The target was a putative type IV secretion system lipoprotein, VirB7, from Cellvibrionaceae, and the sequence used may represent a single domain. Its modelled binding site was an almost entirely helical surface on which aliphatic side chains lay among charged and polar ones. Every structure and every effect on binding described here was predicted by computation, and none was measured.

Target sequence: MKKLFPIALAVALLAGCSKPSPLHQSMEDMGGAFNAMKDSDSIPAIKEQVALFKAGLNIAKDQPVRPEDQATFDEGIEELNILVVSIEAAVAANNLPVAKELMGKLGDARKKYHDKLGVKKK

Starting nanobody (VHH) sequence: QVQLVESGGGLVQPGGSLRLSCVDSRSISSISAMNWYRQAPGKERELVAALLFGDITVYADSVKGRFTISRDNAKNTVYLQMRDLKPEDTAVYYCNLIVLGRSLEYPWGQGTQVTVSS

This is the structural model for those sequences.
Amino acid sequence: MKKLFPIALAVALLAGCSKPSPLHQSMEDMGGAFNAMKDSDSIPAIKEQVALFKAGLNIAKDQPVRPEDQATFDEGIEELNILVVSIEAAVAANNLPVAKELMGKLGDARKKYHDKLGVKKK
Amino acid sequence: QVQLVESGGGLVQPGGSLRLSCVDSRSISSISAMNWYRQAPGKERELVAALLFGDITVYADSVKGRFTISRDNAKNTVYLQMRDLKPEDTAVYYCNLIVLGRSLEYPWGQGTQVTVSS
Repeated sequence: MKKLFPIALAVALLAGCSKPSPLHQSMEDMGGAFNAMKDSDSIPAIKEQVALFKAGLNIAKDQPVRPEDQATFDEGIEELNILVVSIEAAVAANNLPVAKELMGKLGDARKKYHDKLGVKKK
Repeated sequence: QVQLVESGGGLVQPGGSLRLSCVDSRSISSISAMNWYRQAPGKERELVAALLFGDITVYADSVKGRFTISRDNAKNTVYLQMRDLKPEDTAVYYCNLIVLGRSLEYPWGQGTQVTVSS
């Protein structure tokens, strides 16, 4: 019994340690959704991708960050949220040119806050 | 809690004008996006106009050139100026704002009735 438990625990611990944090995973999910929607000319496809981006943003907003980064992180979350819902409104208006303009601003905001927080892109 | 109060609706003749107001009791409209929707009897609620990030505006095709969305930050008010009103514009009009910070909810107000009839 003792020998089986140590082996099983070691395997479980190694598997658990390889998982990305919820913040890291949410940032990857948002990045994927952003890239998919900025390359799309389909309003239905953009609608789907902005919803996925929004879901990731909702997870990210509740994740722990260093105390010195909290104010900048919250500012970034707030600006991204306004941009997401603006894209949703442009999609609801079936206005592809405005949706694309707002996606550009969303990309700019992501870069701005990655730079301010010292997060490496790519 | 966010409270939005729509006003300025009424009964007008075809070709008339109305200005709807949306007052934000929490004074957050200056840093948020604001939308106007309408719902006619038996129809789904539809977007009419939006004031988006960076003061970008969008309008439904049915109201382009006749309706103008604007805001007065000093009064925490967003306006929908409606001109050349038509019977098809008859609906309850709602404003909605994009709630900032960590809340992503969009509270609905009571709406204001616009009736365009002879």

Residues are numbered sequentially along each chain, without an antibody numbering scheme. The starting binder met the target mainly through CDR2. Its Phe53 lay against target Glu79, Ile82, Leu83 and Lys105 and made a backbone hydrogen bond to Ser86, which binder Leu52 also touched. Binder Ile56 covered target Val98, Glu101 and Leu102, and binder Val58 met target Ala93, Asn95 and Val98. Framework Leu47 rested on target Ala89, Ala92 and Ala93, and CDR3 Ile98 on target Val85. Each candidate was built from, and compared with, the best design so far.

## Candidate 1: G101Y+Y106W

G101Y+Y106W was predicted to be harmless but offered no gain and was not kept. In CDR3, Gly101 had grazed target Asn81 and Tyr106 had lacked a stable partner. Neither new aromatic ring settled on the target, which may explain why the added bulk achieved little, although binder Leu104 now reached target Lys54.

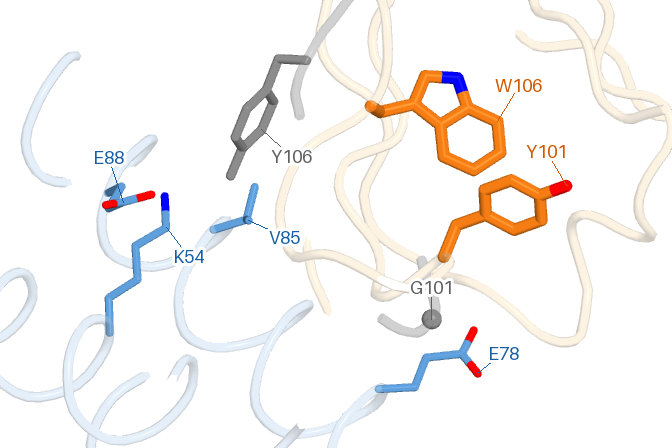
G101Y+Y106W, with old side chains in gray, new ones in orange and target Lys54, Glu78, Val85 and Glu88 in blue. Dashes in these pictures mark polar contacts in a single prediction; the text follows the consensus of the predictions, so the two can differ.

## Candidate 2: A50V+F53R

The CDR2 pair A50V+F53R was computed to be strongly unfavorable. The binder could no longer be placed reliably. Arginine may have been a poor match for target Ile82 and Leu83, where the phenyl ring had rested, and it would bring a like charge near Lys105. Valine could also have crowded target Ala89, which binder Ala50 had only brushed.

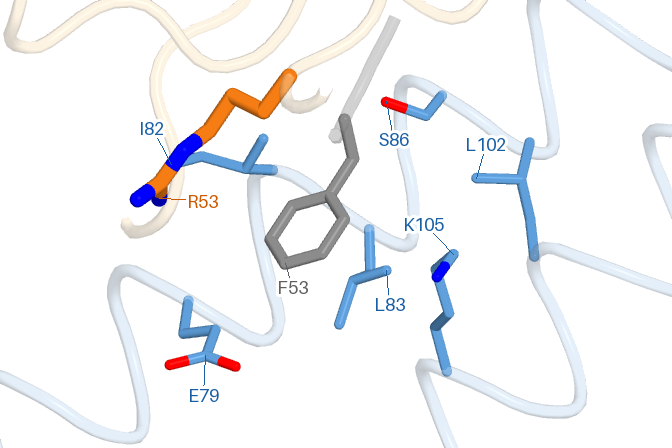
F53R laid onto the earlier pose, with target Glu79, Ile82, Leu83 and Lys105.

## Candidate 3: Y106F

Y106F was predicted to be neutral and was not carried forward. Neither ring held a lasting contact from this CDR3 position, so the hydroxyl apparently had little to contribute in this design.

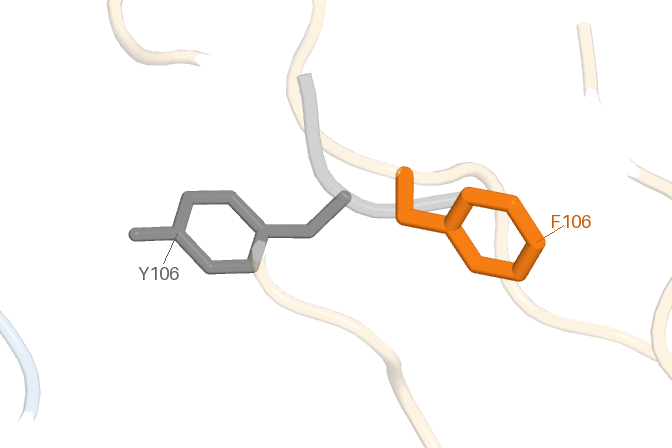
Y106F, with the old binder laid onto the new pose and no target residue near enough to draw.

## Candidate 4: L52I+I56E

L52I+I56E was predicted to be very harmful. No dependable complex emerged. A carboxylate replacing binder Ile56 would face hydrophobic Val98 and Leu102 and acidic Glu101 on the target, a plausible source of both desolvation cost and repulsion. Altered branching at binder position 52, beside target Ser86, may also have contributed.

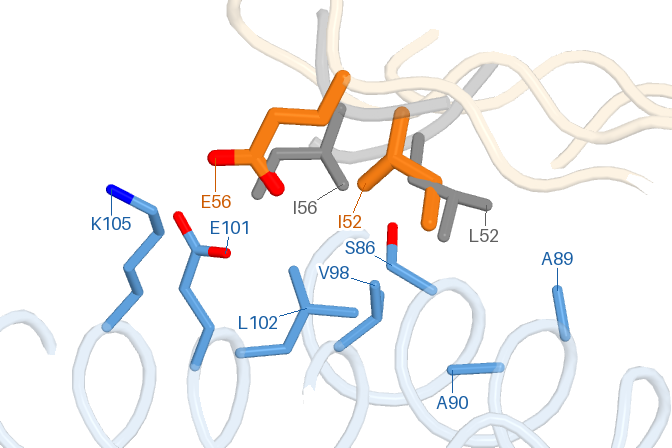
L52I+I56E laid onto the earlier pose, with target Ser86, Val98, Glu101 and Leu102.

## Candidate 5: L104F

The single edit L104F was computed to be strongly favorable and became part of the best design so far. Leu104 in CDR3 had made no persistent contact, whereas phenylalanine lay against target Leu57, Asn58, Lys61, Ile77 and Asn81. Its broad, rigid ring probably supplied an anchor apart from CDR2.

Binder Gly101 also gained a backbone hydrogen bond to target Glu78, and binder Ser32 and Leu52 reached target Ile82 and Ala89, respectively. Binder Phe53 lost its contact with target Glu79.

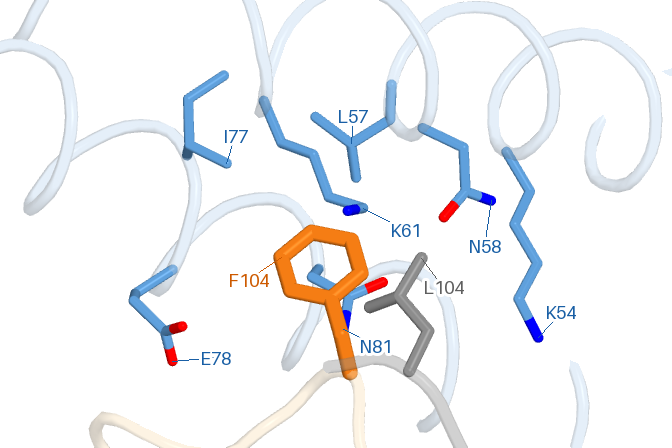
L104F with target Leu57, Asn58, Lys61, Ile77 and Asn81.

## Candidate 6: I56E+F104M

Together, I56E+F104M were predicted to be severely harmful. The binder's position became uncertain after the loss of both the CDR3 ring and the isoleucine that had covered target Val98 and Leu102. Both candidates carrying I56E had now behaved this way, which cast suspicion on the glutamate without isolating its effect.

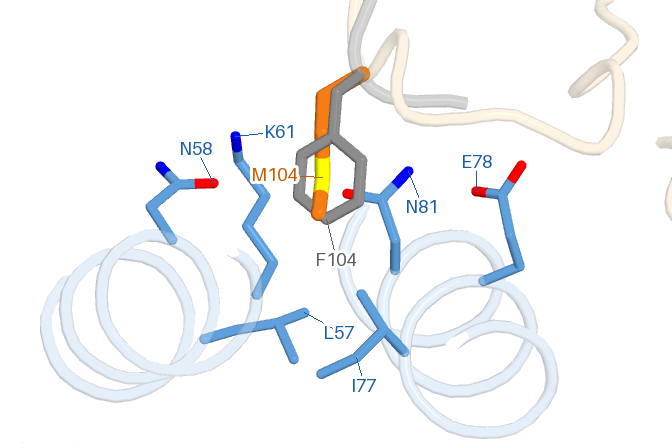
F104M with target Leu57, Lys61, Ile77 and Asn81.

## Candidate 7: I98P+Y106R

I98P+Y106R was computed to be unfavorable. In the best design so far, binder Tyr106 now hydrogen-bonded to target Asn81 and leaned on Val85, and arginine preserved neither interaction. Binder Pro98 still touched target Val85, but proline restricts the backbone and may have distorted CDR3. The bond from binder Gly101 to target Glu78 disappeared, and framework Leu47 withdrew from target Ala92 and Ala93.

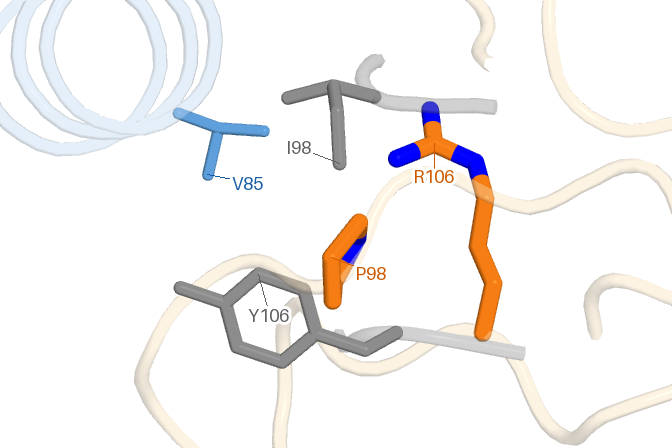
I98P+Y106R with target Val85, the old binder laid onto the new pose.

## Candidate 8: S32G+I98D

The combination S32G+I98D was predicted to be harmful. Glycine in CDR1 retained only a trace of the serine's contact with target Ile82, and aspartate gave up the isoleucine's contact with target Val85, a nonpolar neighbor ill suited to a charge. Binder Gly101 and Ser103 lost their backbone bonds to target Glu78. New contacts, including binder Leu97 on target Val85, evidently did not compensate.

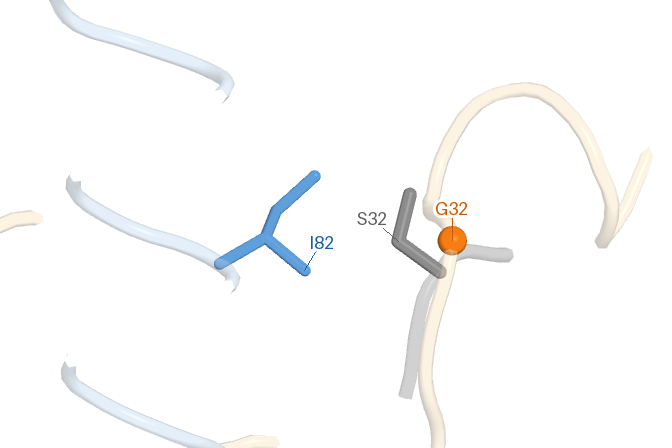
S32G with target Ile82.

## Candidate 9: M34A+L100A

M34A+L100A was predicted to be helpful, and both edits were carried forward with L104F. Position 34 in CDR1 had no stable target contact before or after, and CDR3 Leu100 had merely skimmed target Glu78 and Ile82, with alanine still skimming Glu78. Binder Phe53 regained target Glu79, while binder Leu52 and Ser103 lost some interactions. These contacts did not explain the improvement.

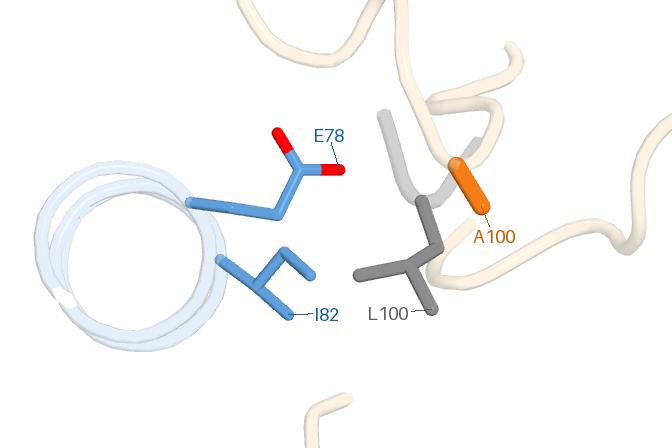
L100A with target Glu78 and Ile82.

## Candidate 10: G101R+Y106Q

G101R+Y106Q was computed to be neutral, leaving the best design so far unchanged. Binder Arg101 kept the bond to target Glu78, as a backbone interaction can despite a new side chain. Glutamine lost the tyrosine's hydrogen bond to target Asn81 and only brushed Lys54 and Val85, suggesting that binder Tyr106 was dispensable here.

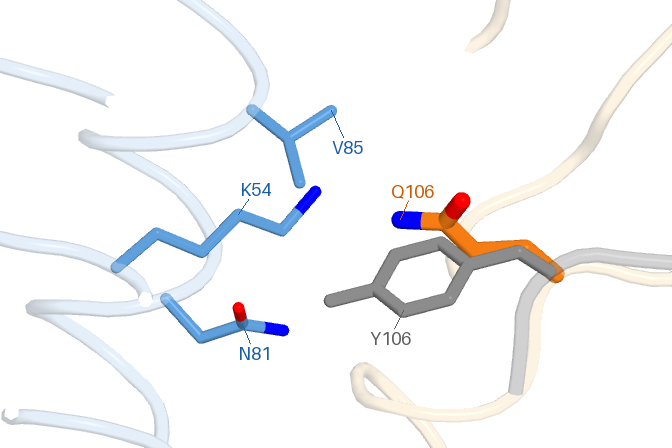
Y106Q with target Lys54, Asn81 and Val85.

## Candidate 11: F53S+S103K

A strongly unfavorable result was computed for F53S+S103K. Binder Ser53 kept the backbone bond to target Ser86 but none of the ring's packing. In CDR3, Ser103 had hydrogen-bonded to target Glu78 and Asn81, whereas the longer lysine bonded to the backbone of target Lys61. Either the vacated nonpolar surface or the rearranged polar contacts could have been responsible.

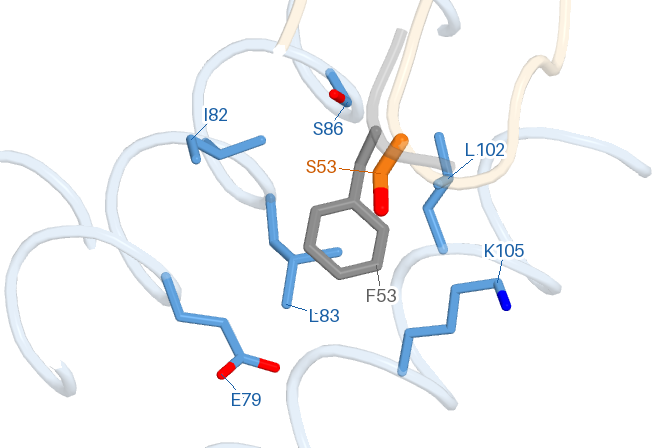
F53S with target Glu79, Ile82, Leu83, Ser86 and Lys105.

## Candidate 12: Y59R

Y59R was predicted to be harmless, without a benefit that would carry it forward. Tyrosine and arginine alike made only glancing contact with target Ala93. This CDR2 position probably accepted a charge because it lay at the rim of the interface.

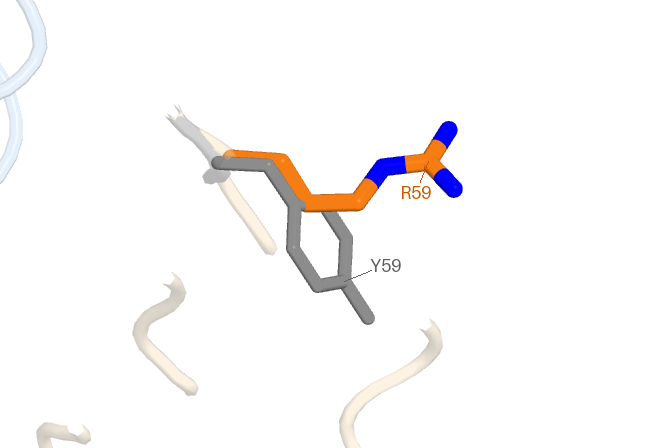
Y59R, with no target residue near enough to draw.

## Candidate 13: L52V+V58A

Shortening two CDR2 side chains through L52V+V58A was predicted to be very harmful. Binder Val52 kept target Ser86 and added Leu102, while binder Ala58 touched target Ala90 in place of Ala93, Asn95 and Val98. Binder Phe53 lost its backbone bond to target Ser86, and framework Leu47 lost target Ala93. The smaller residues may have let the loop settle differently, disturbing their neighbors.

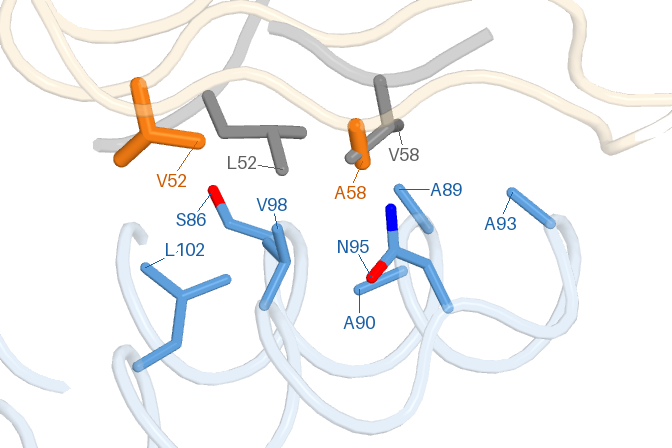
L52V+V58A with target Ser86, Ala90, Ala93, Asn95, Val98 and Leu102.

## Candidate 14: F104T

On its own, F104T was computed to be unfavorable. Threonine found no lasting hold where the ring had met target Leu57, Lys61, Ile77 and Asn81, presumably because it was too short. Adjacent binder Ser103 also lost side-chain hydrogen bonds to target Glu78 and Asn81, so the ring may have helped to position its neighbor.

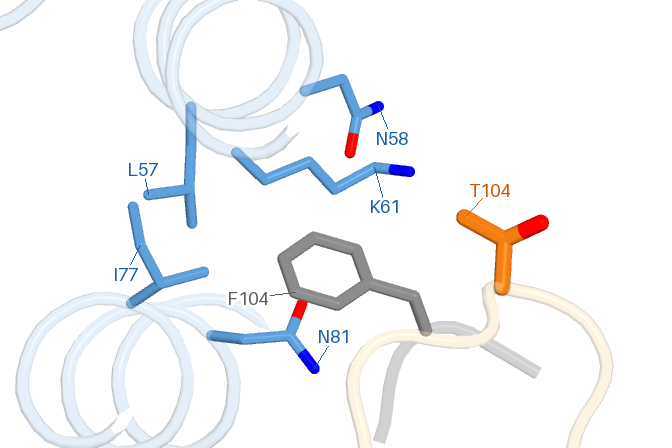
F104T with target Leu57, Asn58, Lys61, Ile77 and Asn81.

## Candidate 15: F53G+Y106Q

F53G+Y106Q was predicted to be harmful. Glycine lost both the packing around target Ile82 and Leu83 and the backbone bond to Ser86, while glutamine scarcely reached target Asn81 and Val85. Since Y106Q had been tolerated in candidate 10, removal of the CDR2 ring was the likelier cause. Added contacts from binder Ser103 to target Glu78 and Asn81 may have softened the loss.

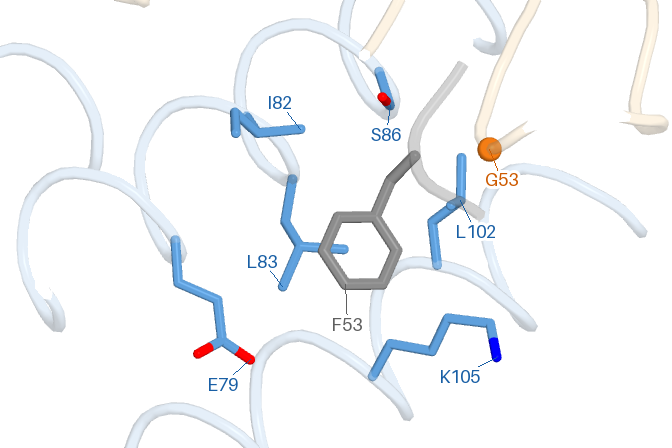
F53G with target Glu79, Ile82, Leu83, Ser86 and Lys105.

## Candidate 16: F53G+F104W

The pairing F53G+F104W was computed to be highly unfavorable. Binder Gly53 again had no stable contact. Tryptophan retained target Leu57, Lys61 and Asn81 but missed Ile77, and binder Leu47 and Val58 lost target Ala93 and Asn95, respectively. The larger ring may have fitted less well than phenylalanine, although it was never examined alone.

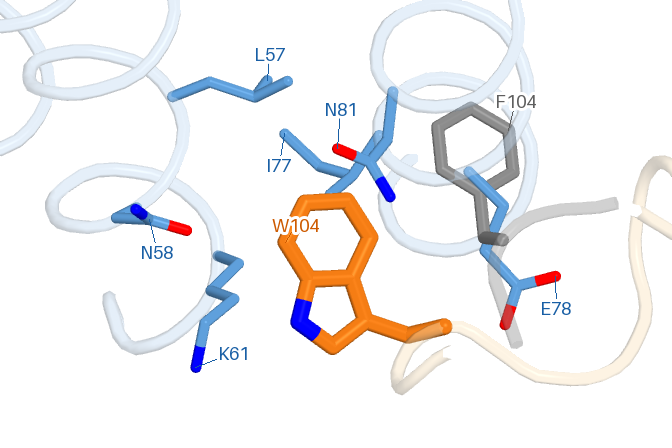
F104W with target Leu57, Lys61, Ile77 and Asn81, the old binder laid onto the new pose.

## Candidate 17: F53M+F104N

A very harmful effect was predicted for F53M+F104N. Methionine preserved nonpolar contact with target Ile82 and Leu83 but lost Glu79, Lys105 and the bond to Ser86. Asparagine only grazed target Lys61, and binder Ser103 lost its hydrogen bonds to target Glu78 and Asn81. Neither a flexible chain nor a small amide appeared to reproduce the coverage of a ring.

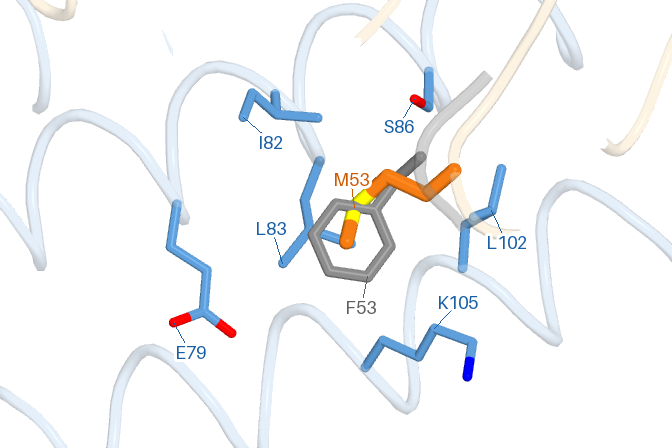
F53M with target Glu79, Ile82, Leu83, Ser86 and Lys105.

## Candidate 18: A33V+F53Y

A33V+F53Y was computed to be favorable, and both edits entered the best design so far. Tyrosine kept the phenylalanine's interactions, added a hydrogen bond to target Glu79 and reached Leu102. A ring with a polar tip seemed well matched to this nonpolar patch with charged borders. In CDR1, Val33 met target Val85, which alanine had not engaged, and binder Leu52 regained target Ala89. The gain could not be assigned to either edit alone.

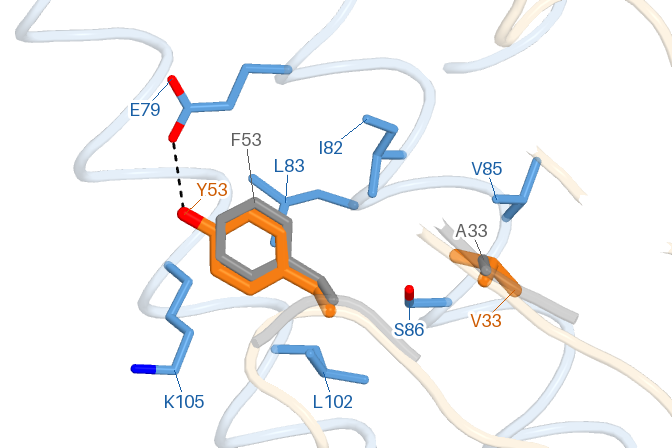
A33V+F53Y with target Glu79, Ile82, Leu83, Val85 and Leu102.

## Candidate 19: V33A+Y53V

V33A+Y53V was predicted to be harmful and was discarded. Alanine relinquished target Val85, and binder Val53 kept only target Ile82 and the backbone bond to Ser86. Binder Ile56 also lost target Glu101 and Leu102, suggesting that a small hydrophobic residue supported the surrounding loop less well than the ring had.

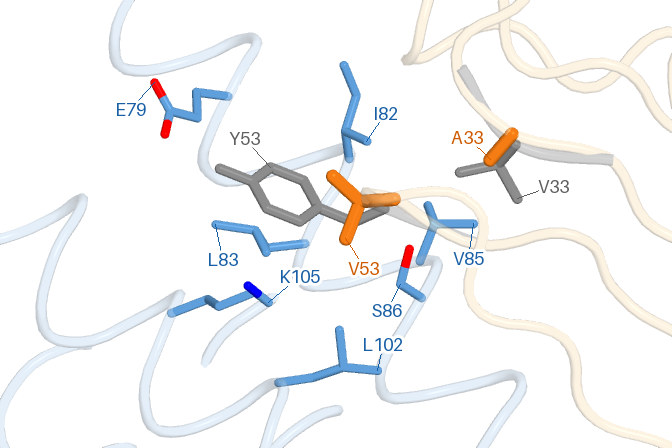
V33A+Y53V with target Glu79, Ile82, Val85, Ser86 and Leu102.

## The resulting design

The best design overall was candidate 18, which carried A33V+M34A+F53Y+L100A+F104 in place of the starting residues, the last through L104F. It was computed to be far more favorable than the starting nanobody, and its interface was modelled with confidence.

Final sequence: QVQLVESGGGLVQPGGSLRLSCVDSRSISSISVANWYRQAPGKERELVAALLYGDITVYADSVKGRFTISRDNAKNTVYLQMRDLKPEDTAVYYCNLIVAGRSFEYPWGQGTQVTVSS

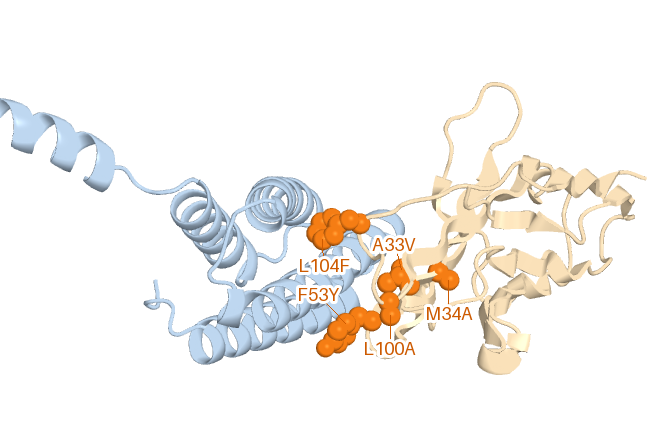
The whole final complex, with the target in pale blue, the binder in pale orange and side chains that differ from the start as orange spheres.

The predictions favored a binder with two aromatic anchors. Phenylalanine at binder position 104, against target Leu57, Asn58, Lys61, Ile77 and Asn81, had the clearest support, since single edits showed both its gain and its loss. Binder position 53 favored phenylalanine or tyrosine over target Ile82 and Leu83, with tyrosine also bonding to Glu79. Aliphatic binder residues Leu47, Leu52, Ile56 and Val58 covered the target from Ser86 to Leu102, and binder Val33 met target Val85. Binder Gly101 and Ser103 added backbone hydrogen bonds to target Glu78 and Asn81, while side chains at binder positions 59, 101 and 106 tolerated some variation.

The predictions disfavored small or nonaromatic replacements at either anchor. On the less direct evidence of paired edits, they also argued against acidic residues at binder positions 56 and 98, proline at 98, lysine at 103, and shortening 52 and 58 together.